Nanobody variants against a Leptospira MqsR family toxin

The starting design was a 119-residue nanobody (VHH) that lay across strands and neighbouring loops of a type II toxin-antitoxin system MqsR family toxin from Leptospira. All structures and binding effects described here come from computation, not measurement.

Target, possibly one domain of the toxin: MKSRKPRFSLERIRDLIRSGNVVVTSTAQKDALEEFGLSEDEVKEEVLKLSSANFVESAPSKNFPGDYLDVYKQFIVGCKEEAYIKLQIREDFGVIVSFHLFGRM

Starting nanobody: QVQLQESGGGLVQAGGSLRLSCAASGITIDDSVAAWYRQTPGKQRERIAIILGEDISKYVDSVKGRFTISRDDAKNTMYLQMNSLIPEDTAVYYCNLYGFTSDGSEEFWGRGTQVTVSS

This is the structural model for those sequences.
């Protein structure tokens, strides 16, 4: 069931990014570059800017029971486009699962 | 189908070295979080080394400075270089990968390879 509360703490996600304990998936890197012109480091910088105001929903994984993904939206100033961002924490590392154009694709 | 196959295990004297290999098929190691685990009889499987992205490797204290995890993306193979082996390193060693999709992540395991360190 989708939730209006994030499953994963943004504070913890920020800490994981700052300590180098984060993975940006190859798909997220490719989409971010192609759609927004953002490098992997710039994607991490955008995620560091997120707040509760950016939160959309926490959705359960369709294929992995018990798994959740926290969805955020972020306006990317240089492109004047909104990014769809999906995040997880796995044990002791964070995952930027998705980073692509929001909604209207 | 994703398959992980460990090799390079065996019997070695204390102070010796081994290099374990994990060949992956059906999944790209470059796109994955890669790790080595080990298990001794009667104990829980323990993660001893992990690669997070391009330059980040982390180790448990008991192997730090002696073991090195690495990968060769061109061969789609992960390695564990094990130096200065001691009898306490005797275990079954497993490679482990997390693969990612837009719907989350999936964990994959090899069948394991035995390492036995004699005094």

Numbering is sequential along each chain rather than by an antibody scheme, and residues belong to the nanobody unless marked as the target's. V33 in CDR1, I50 and L52 in CDR2, and Y98 in CDR3 gathered around target F93. Further along CDR3, F100 lay on target T25 and V95, and D103 hydrogen-bonded to the target's S61–N63 loop. Framework R47 formed salt bridges with target E91 and D92. Each variant was made from, and compared with, the best design so far, called the reference.

The first variant was L52Q+I56P+Y98N+E106S. L52 had rested on target N21 and F93, I56 on target G20, Y98 on target R90 and F93, and E106 on target F64. The predicted call was much weaker binding. No reliable pose emerged, perhaps because smaller or more polar side chains stripped the cover from the target's phenylalanines.

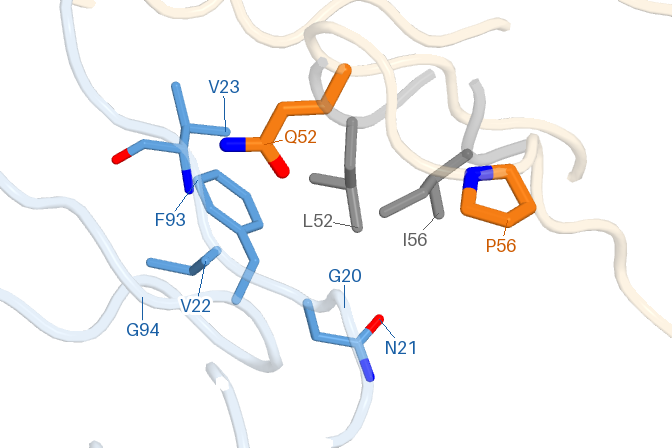
L52Q+I56P overlaid on the earlier pose, with old side chains gray, new ones orange and target residues, including G20, N21 and F93, blue. Throughout, dashed lines are the polar contacts of just the one model drawn; the text goes by what most predictions agree on, which may be fewer bonds.

Y98G+S105N removed the ring lying against target R90 and F93 and replaced a serine hydrogen-bonded to that arginine. It was modelled as a large loss for binding. Its placement was uncertain, though disturbing both neighbours of target R90 was a plausible cause.

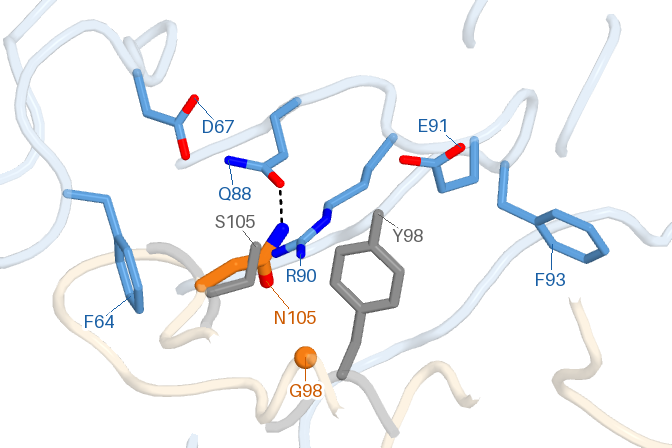
Y98G+S105N near target Q88, R90 and F93.

Y98F+S102T+D103F+G104S altered Y98, the S102 whose backbone bonded to target K86, the loop-binding D103, and a glycine that grazed target F64. The variant was expected to bind far less avidly than the reference and could not be placed reliably. Phenylalanine cannot reproduce aspartate's side-chain hydrogen bonds, which may have contributed.

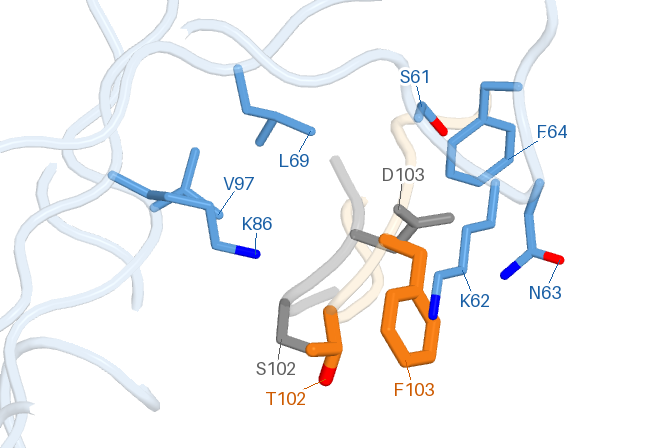
S102T+D103F overlaid on the earlier pose, beside target S61, K62, N63 and K86.

I56L+G104S changed the residues touching target G20 and grazing target F64. The prediction was essentially unchanged binding. S104 settled against target F64, while L56 found no steady partner and D103 lost hydrogen bonds to target S61 and N63. Gains and losses may have cancelled.

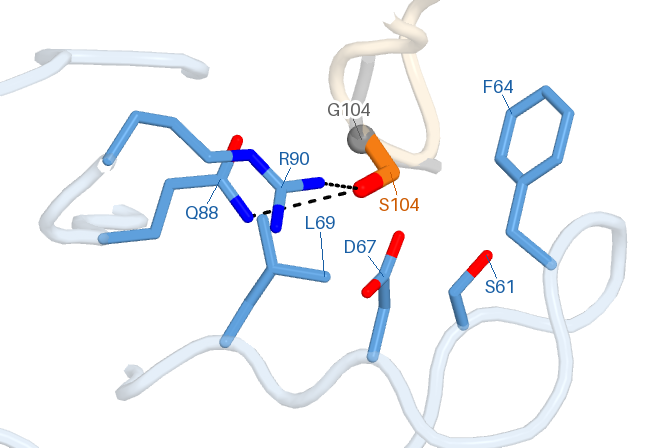
G104S near target S61, F64 and L69.

In V33W+F100M+S102D+E106F, the old residues had met target V23 and F93, T25 and V95, K86, and F64, respectively. This counted as a predicted loss for binding. No dependable pose came out; tryptophan may have crowded the space valine filled, but no edit was isolated.

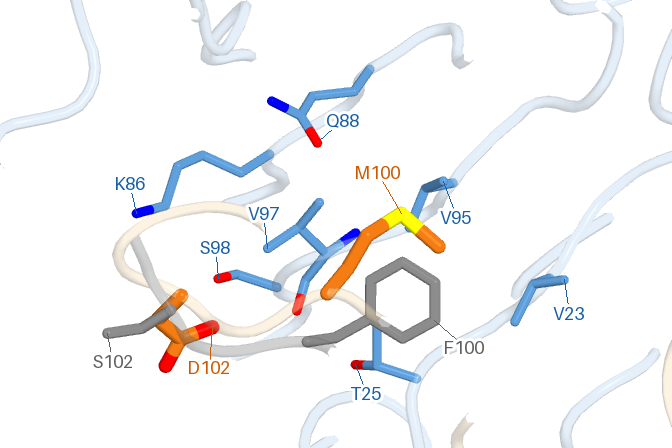
F100M+S102D overlaid on the earlier pose, near target T25, K86 and V95.

V33F+Y98R+F100D replaced side chains covering target V23, F93, R90, T25 and V95. The variant was expected to bind much more weakly than the reference. Its pose was unresolved, but arginine beside target R90 and a carboxylate against target V95 both looked chemically unsuitable.

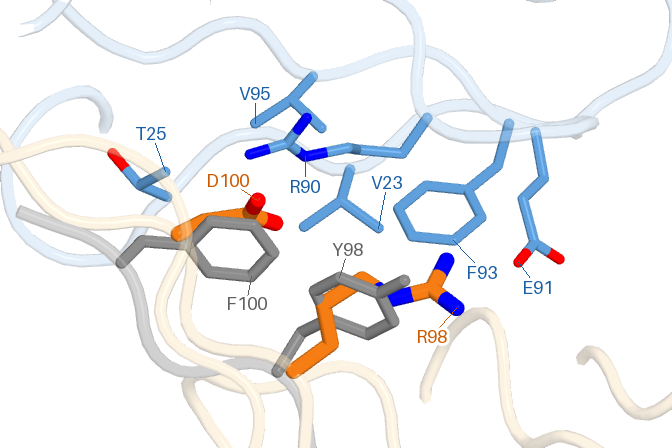
Y98R+F100D overlaid on the earlier pose, near target R90, F93 and V95.

Y98H+F100Y+D103G changed the rings on target F93 and V95 and removed the side chain holding the target's S61–N63 loop. The computed call was sharply reduced binding, with no trustworthy pose. Losing the aspartate while making both rings more polar may have been too much.

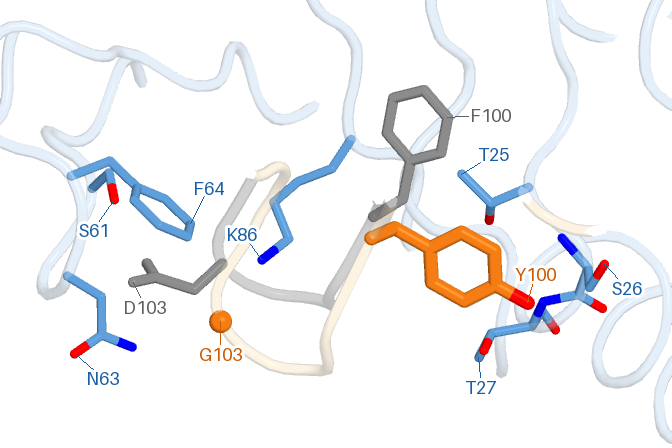
F100Y+D103G overlaid on the earlier pose, near target T25, S61 and N63.

V33L+L52M+G53S+E106V edited the valine and leucine on target F93, a glycine skimming target V23, and the glutamate on target F64. As modelled, it was a non-event for binding. L33 additionally reached target R90, M52 lay on target V22, V23 and F93, and V106 stayed on target F64, while R47 lost its bridge to target D92. Flexible nonpolar replacements at 33 and 52 apparently preserved the packing.

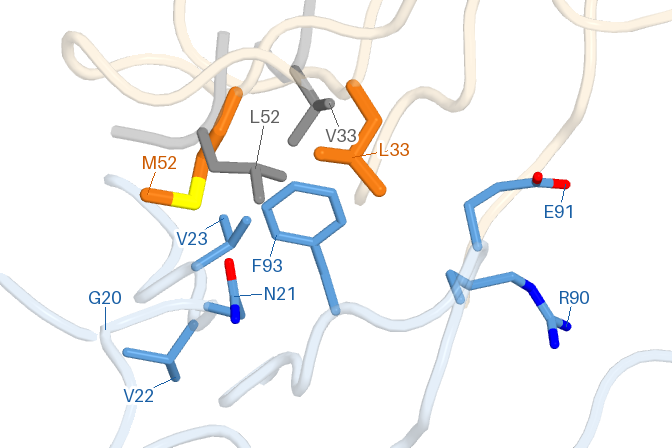
V33L+L52M around target V22, V23, R90 and F93.

D31T+S102D changed an aspartate hydrogen-bonded to target S26 and the serine whose backbone met target K86. The variant was predicted to bind more avidly and became the reference. T31 had no steady contact, D102 kept the backbone bond, and S105 gained a backbone bond to target D67. Negative charge near target K86 may have helped, although neither edit was tested alone.

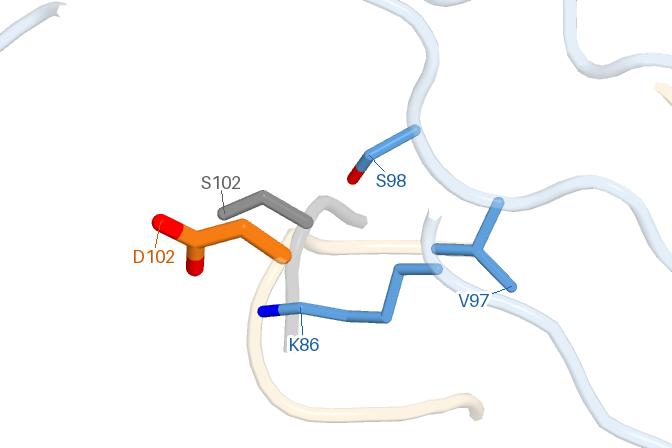
S102D beside target K86, V97 and S98.

Next came D30N+K58V+Y98S+E106W. In the new reference, D30 bonded to target S26 and T27 and K58 to the backbone of target S19, while Y98 and E106 still lay on target F93 and F64. The prediction was greatly reduced binding. No pose was convincing; valine's inability to replace the lysine's hydrogen bond was one possible cost.

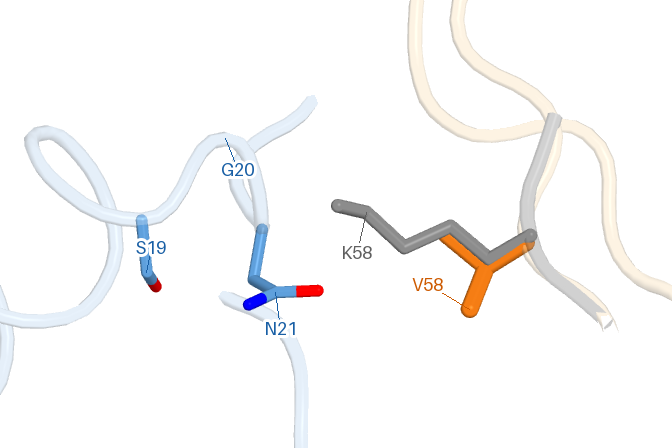
K58V overlaid on the earlier pose, next to target S19, G20 and N21.

L52R+D102F+D103E altered the leucine on target N21 and F93 and the aspartates at target K86 and S61–N63. It amounted to a heavy predicted loss, with uncertain placement. Arginine probably suited the nonpolar patch poorly, and glutamate may have been too long for the loop's hydrogen bonds.

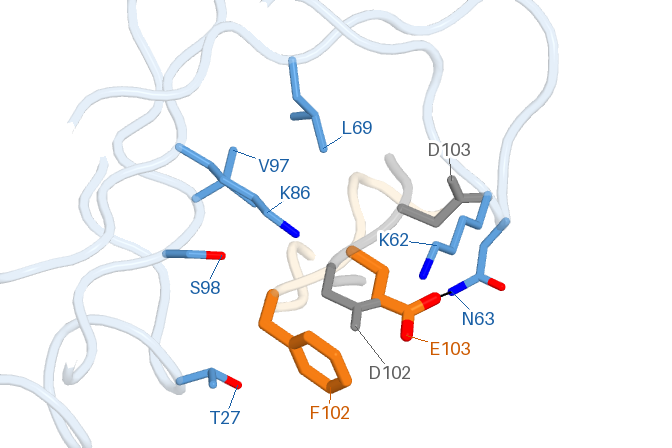
D102F+D103E near target K62, N63 and K86.

S32R+L52W enlarged a serine hydrogen-bonded to target S26 and the leucine on target N21 and F93. The variant was expected to bind far less tightly than the reference. It yielded no settled pose, and crowding at either site could have been responsible.

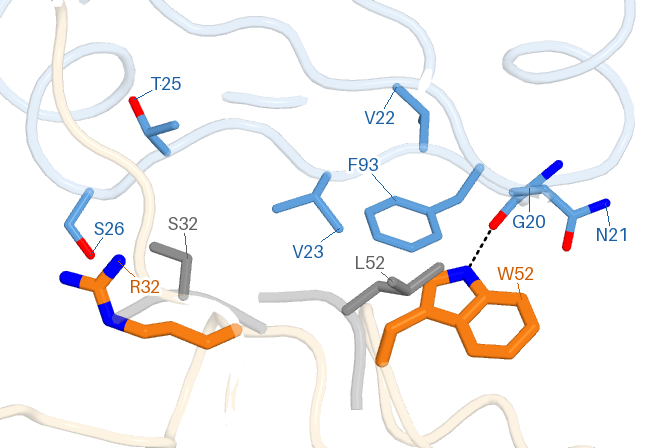
S32R+L52W near target N21, S26 and F93.

T31G+G53S+I56N+G99T involved peripheral residues: T31 and G99 had no steady partners, G53 skimmed target V23, and I56 brushed target G20, V22 and K44. The predicted call was enhanced binding, and all four edits were carried forward. N56 hydrogen-bonded to the backbone of target G20, G31 grazed target S26, and S53 and T99 made no steady contact. F100 now also reached target V23, and E107 no longer sat close to the like-charged target E91. The new bond and reduced repulsion may both have helped.

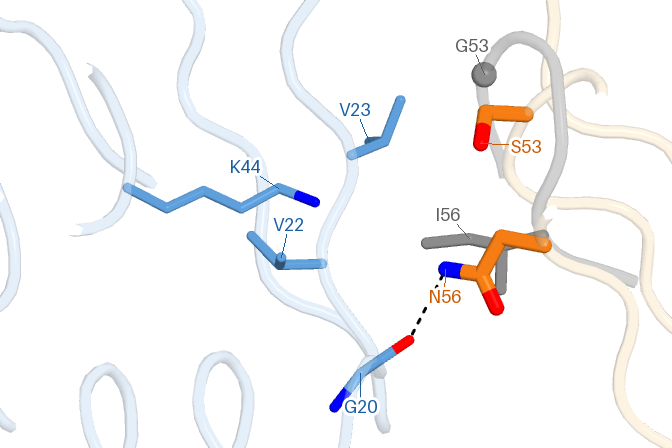
G53S+I56N near target G20, V23 and K44.

A34V+Y98V+T101D changed an alanine with no steady contact, the tyrosine on target R90 and F93, and a threonine just touching target V97. It was a computed gain for binding and became the reference. V98 kept only the contact with target R90, and V34 still had no steady partner. D101 lay on target F64 and hydrogen-bonded to target N63, whose side-chain bond with D103 was lost. Y37 gained a bond to target E91, and the D102 backbone one to target S98. A ring at 98 was evidently dispensable here, perhaps because the new polar contacts compensated.

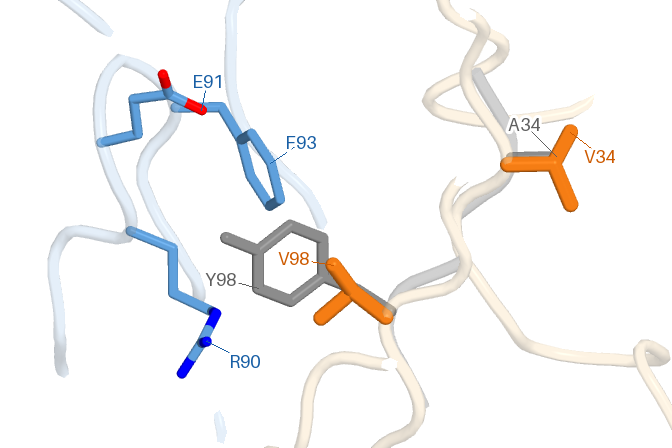
A34V+Y98V near target R90, E91 and F93.

G31T+D101V restored threonine where glycine grazed target S26 and replaced the aspartate on target N63 and F64. The variant was expected to bind much less avidly. T31 still only grazed, and V101 kept the packing but lost the hydrogen bond. D102 bonded to target N63 and let go of target S98, while V33 lost target F93 and F100 lost target V23. Since earlier references had tolerated T31, D101V was the likelier cause.

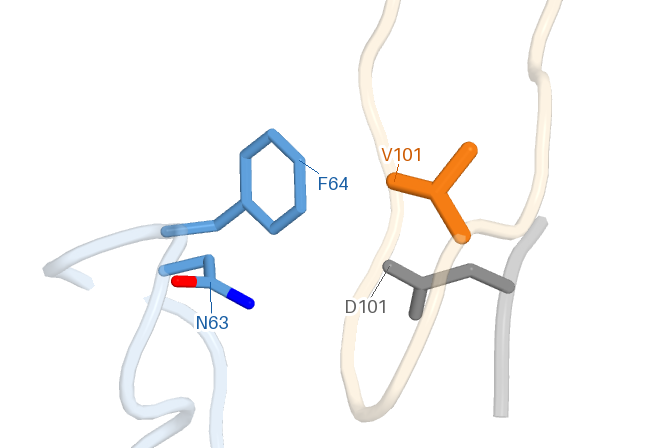
D101V beside target N63 and F64.

V33K+L52Y+F100W+D103P replaced three nonpolar residues around target V23, plus the loop-binding aspartate, which by then also formed a salt bridge with target K86. The prediction was a steep drop in binding. No reliable pose was found. Proline lacks both a carboxylate and a backbone NH, and lysine brought charge to a nonpolar patch, so several causes were plausible.

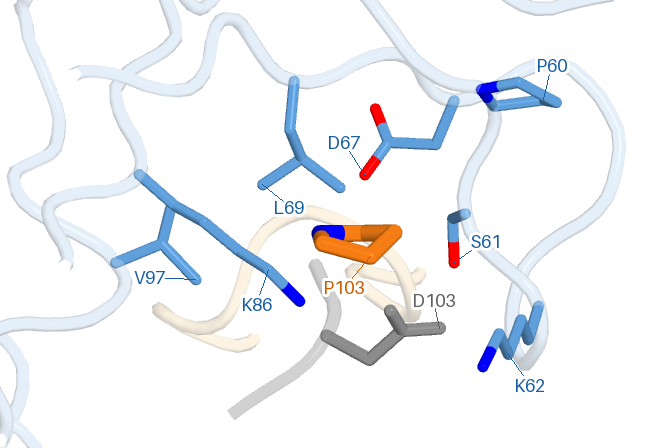
D103P overlaid on the earlier pose, near target S61, K62 and K86.

In L52Y+N56D+G104Q+E107D, L52 had covered target N21, V23 and F93, N56 had bonded to target G20, G104 had skimmed target F64, D67, L69 and V97, and E107 had paired with target R90. This was modelled as a major loss, without a dependable pose. Bulk at 52 or 104 may have interfered, and aspartate at 56 would lack asparagine's hydrogen-bond donor.

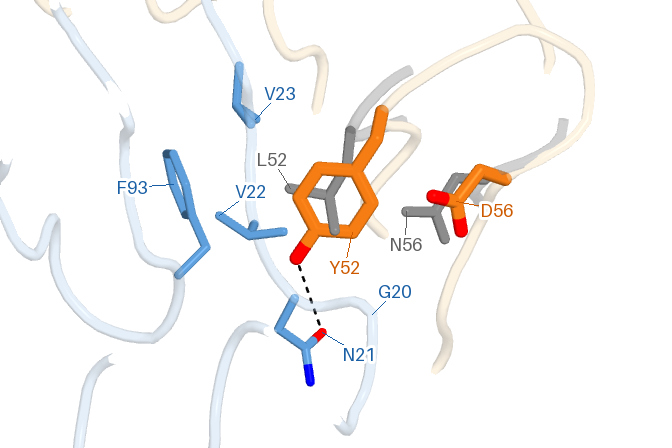
L52Y+N56D near target G20, V23 and F93.

F100L+S105V changed the ring on target V23, T25 and V95 and a serine bonded to target D67, Q88 and R90. The variant was predicted to bind far more weakly than the reference. L100 touched the same residues, but V105 only packed on target R90, and D101 lost its bond to target N63. The missing serine hydroxyl was a likely factor, though leucine's smaller surface could also have mattered.

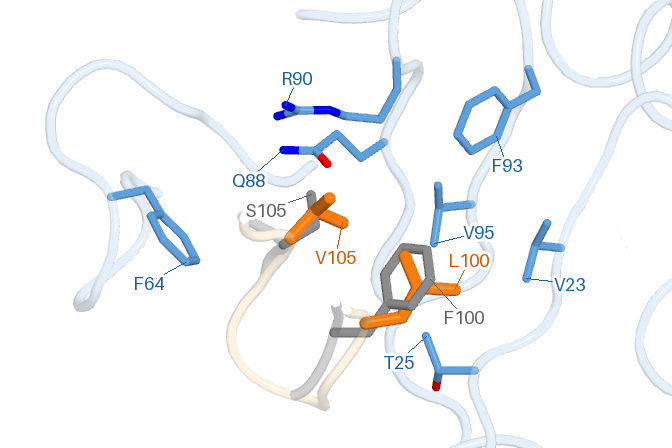
F100L+S105V near target V23, Q88, R90 and V95.

The best design was therefore the reference reached with A34V+Y98V+T101D. Relative to the start it carried D31G+A34V+G53S+I56N+Y98V+G99T+T101D+S102D, and it was predicted to bind far better, with a confidently modelled interface.

Final nanobody: QVQLQESGGGLVQAGGSLRLSCAASGITIDGSVVAWYRQTPGKQRERIAIILSEDNSKYVDSVKGRFTISRDDAKNTMYLQMNSLIPEDTAVYYCNLVTFDDDGSEEFWGRGTQVTVSS

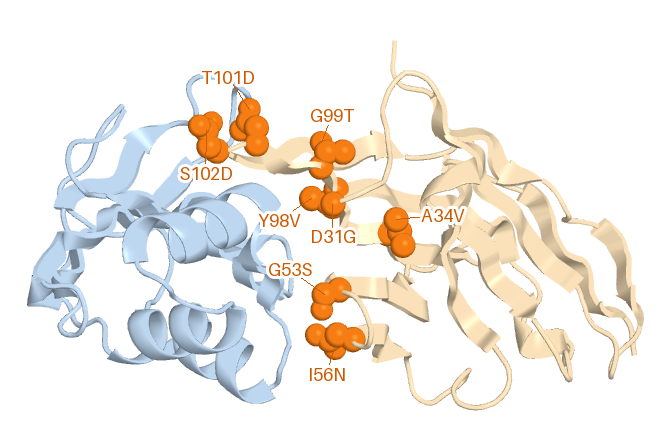
The final complex, with the target pale blue, the nanobody pale orange and side chains that differ from the start as orange spheres.

For this target, the predictions favored nonpolar cover over target V23, F93 and V95, supplied by V33, I50, L52 and F100. Leucine at 33 and methionine at 52 were tolerated together, and valine served at 98 against target R90. They also favored an acidic CDR3 rich in hydrogen bonds: D101 at target N63, D102 at target S98, D103 at target S61–N63 and K86, a small hydroxyl at 105 for target Q88 and R90, and E107 opposite target R90. At the edges, N56 and K58 bonded to the backbone of target G20 and S19, while Y37 and R47 met target E91 and D92.

The predictions argued against charged or aromatic residues at 33 and 52, any of the tried replacements for F100 or D103, and valine at 101 or 105. Every variant combined several edits, so these preferences are inferences rather than isolated effects.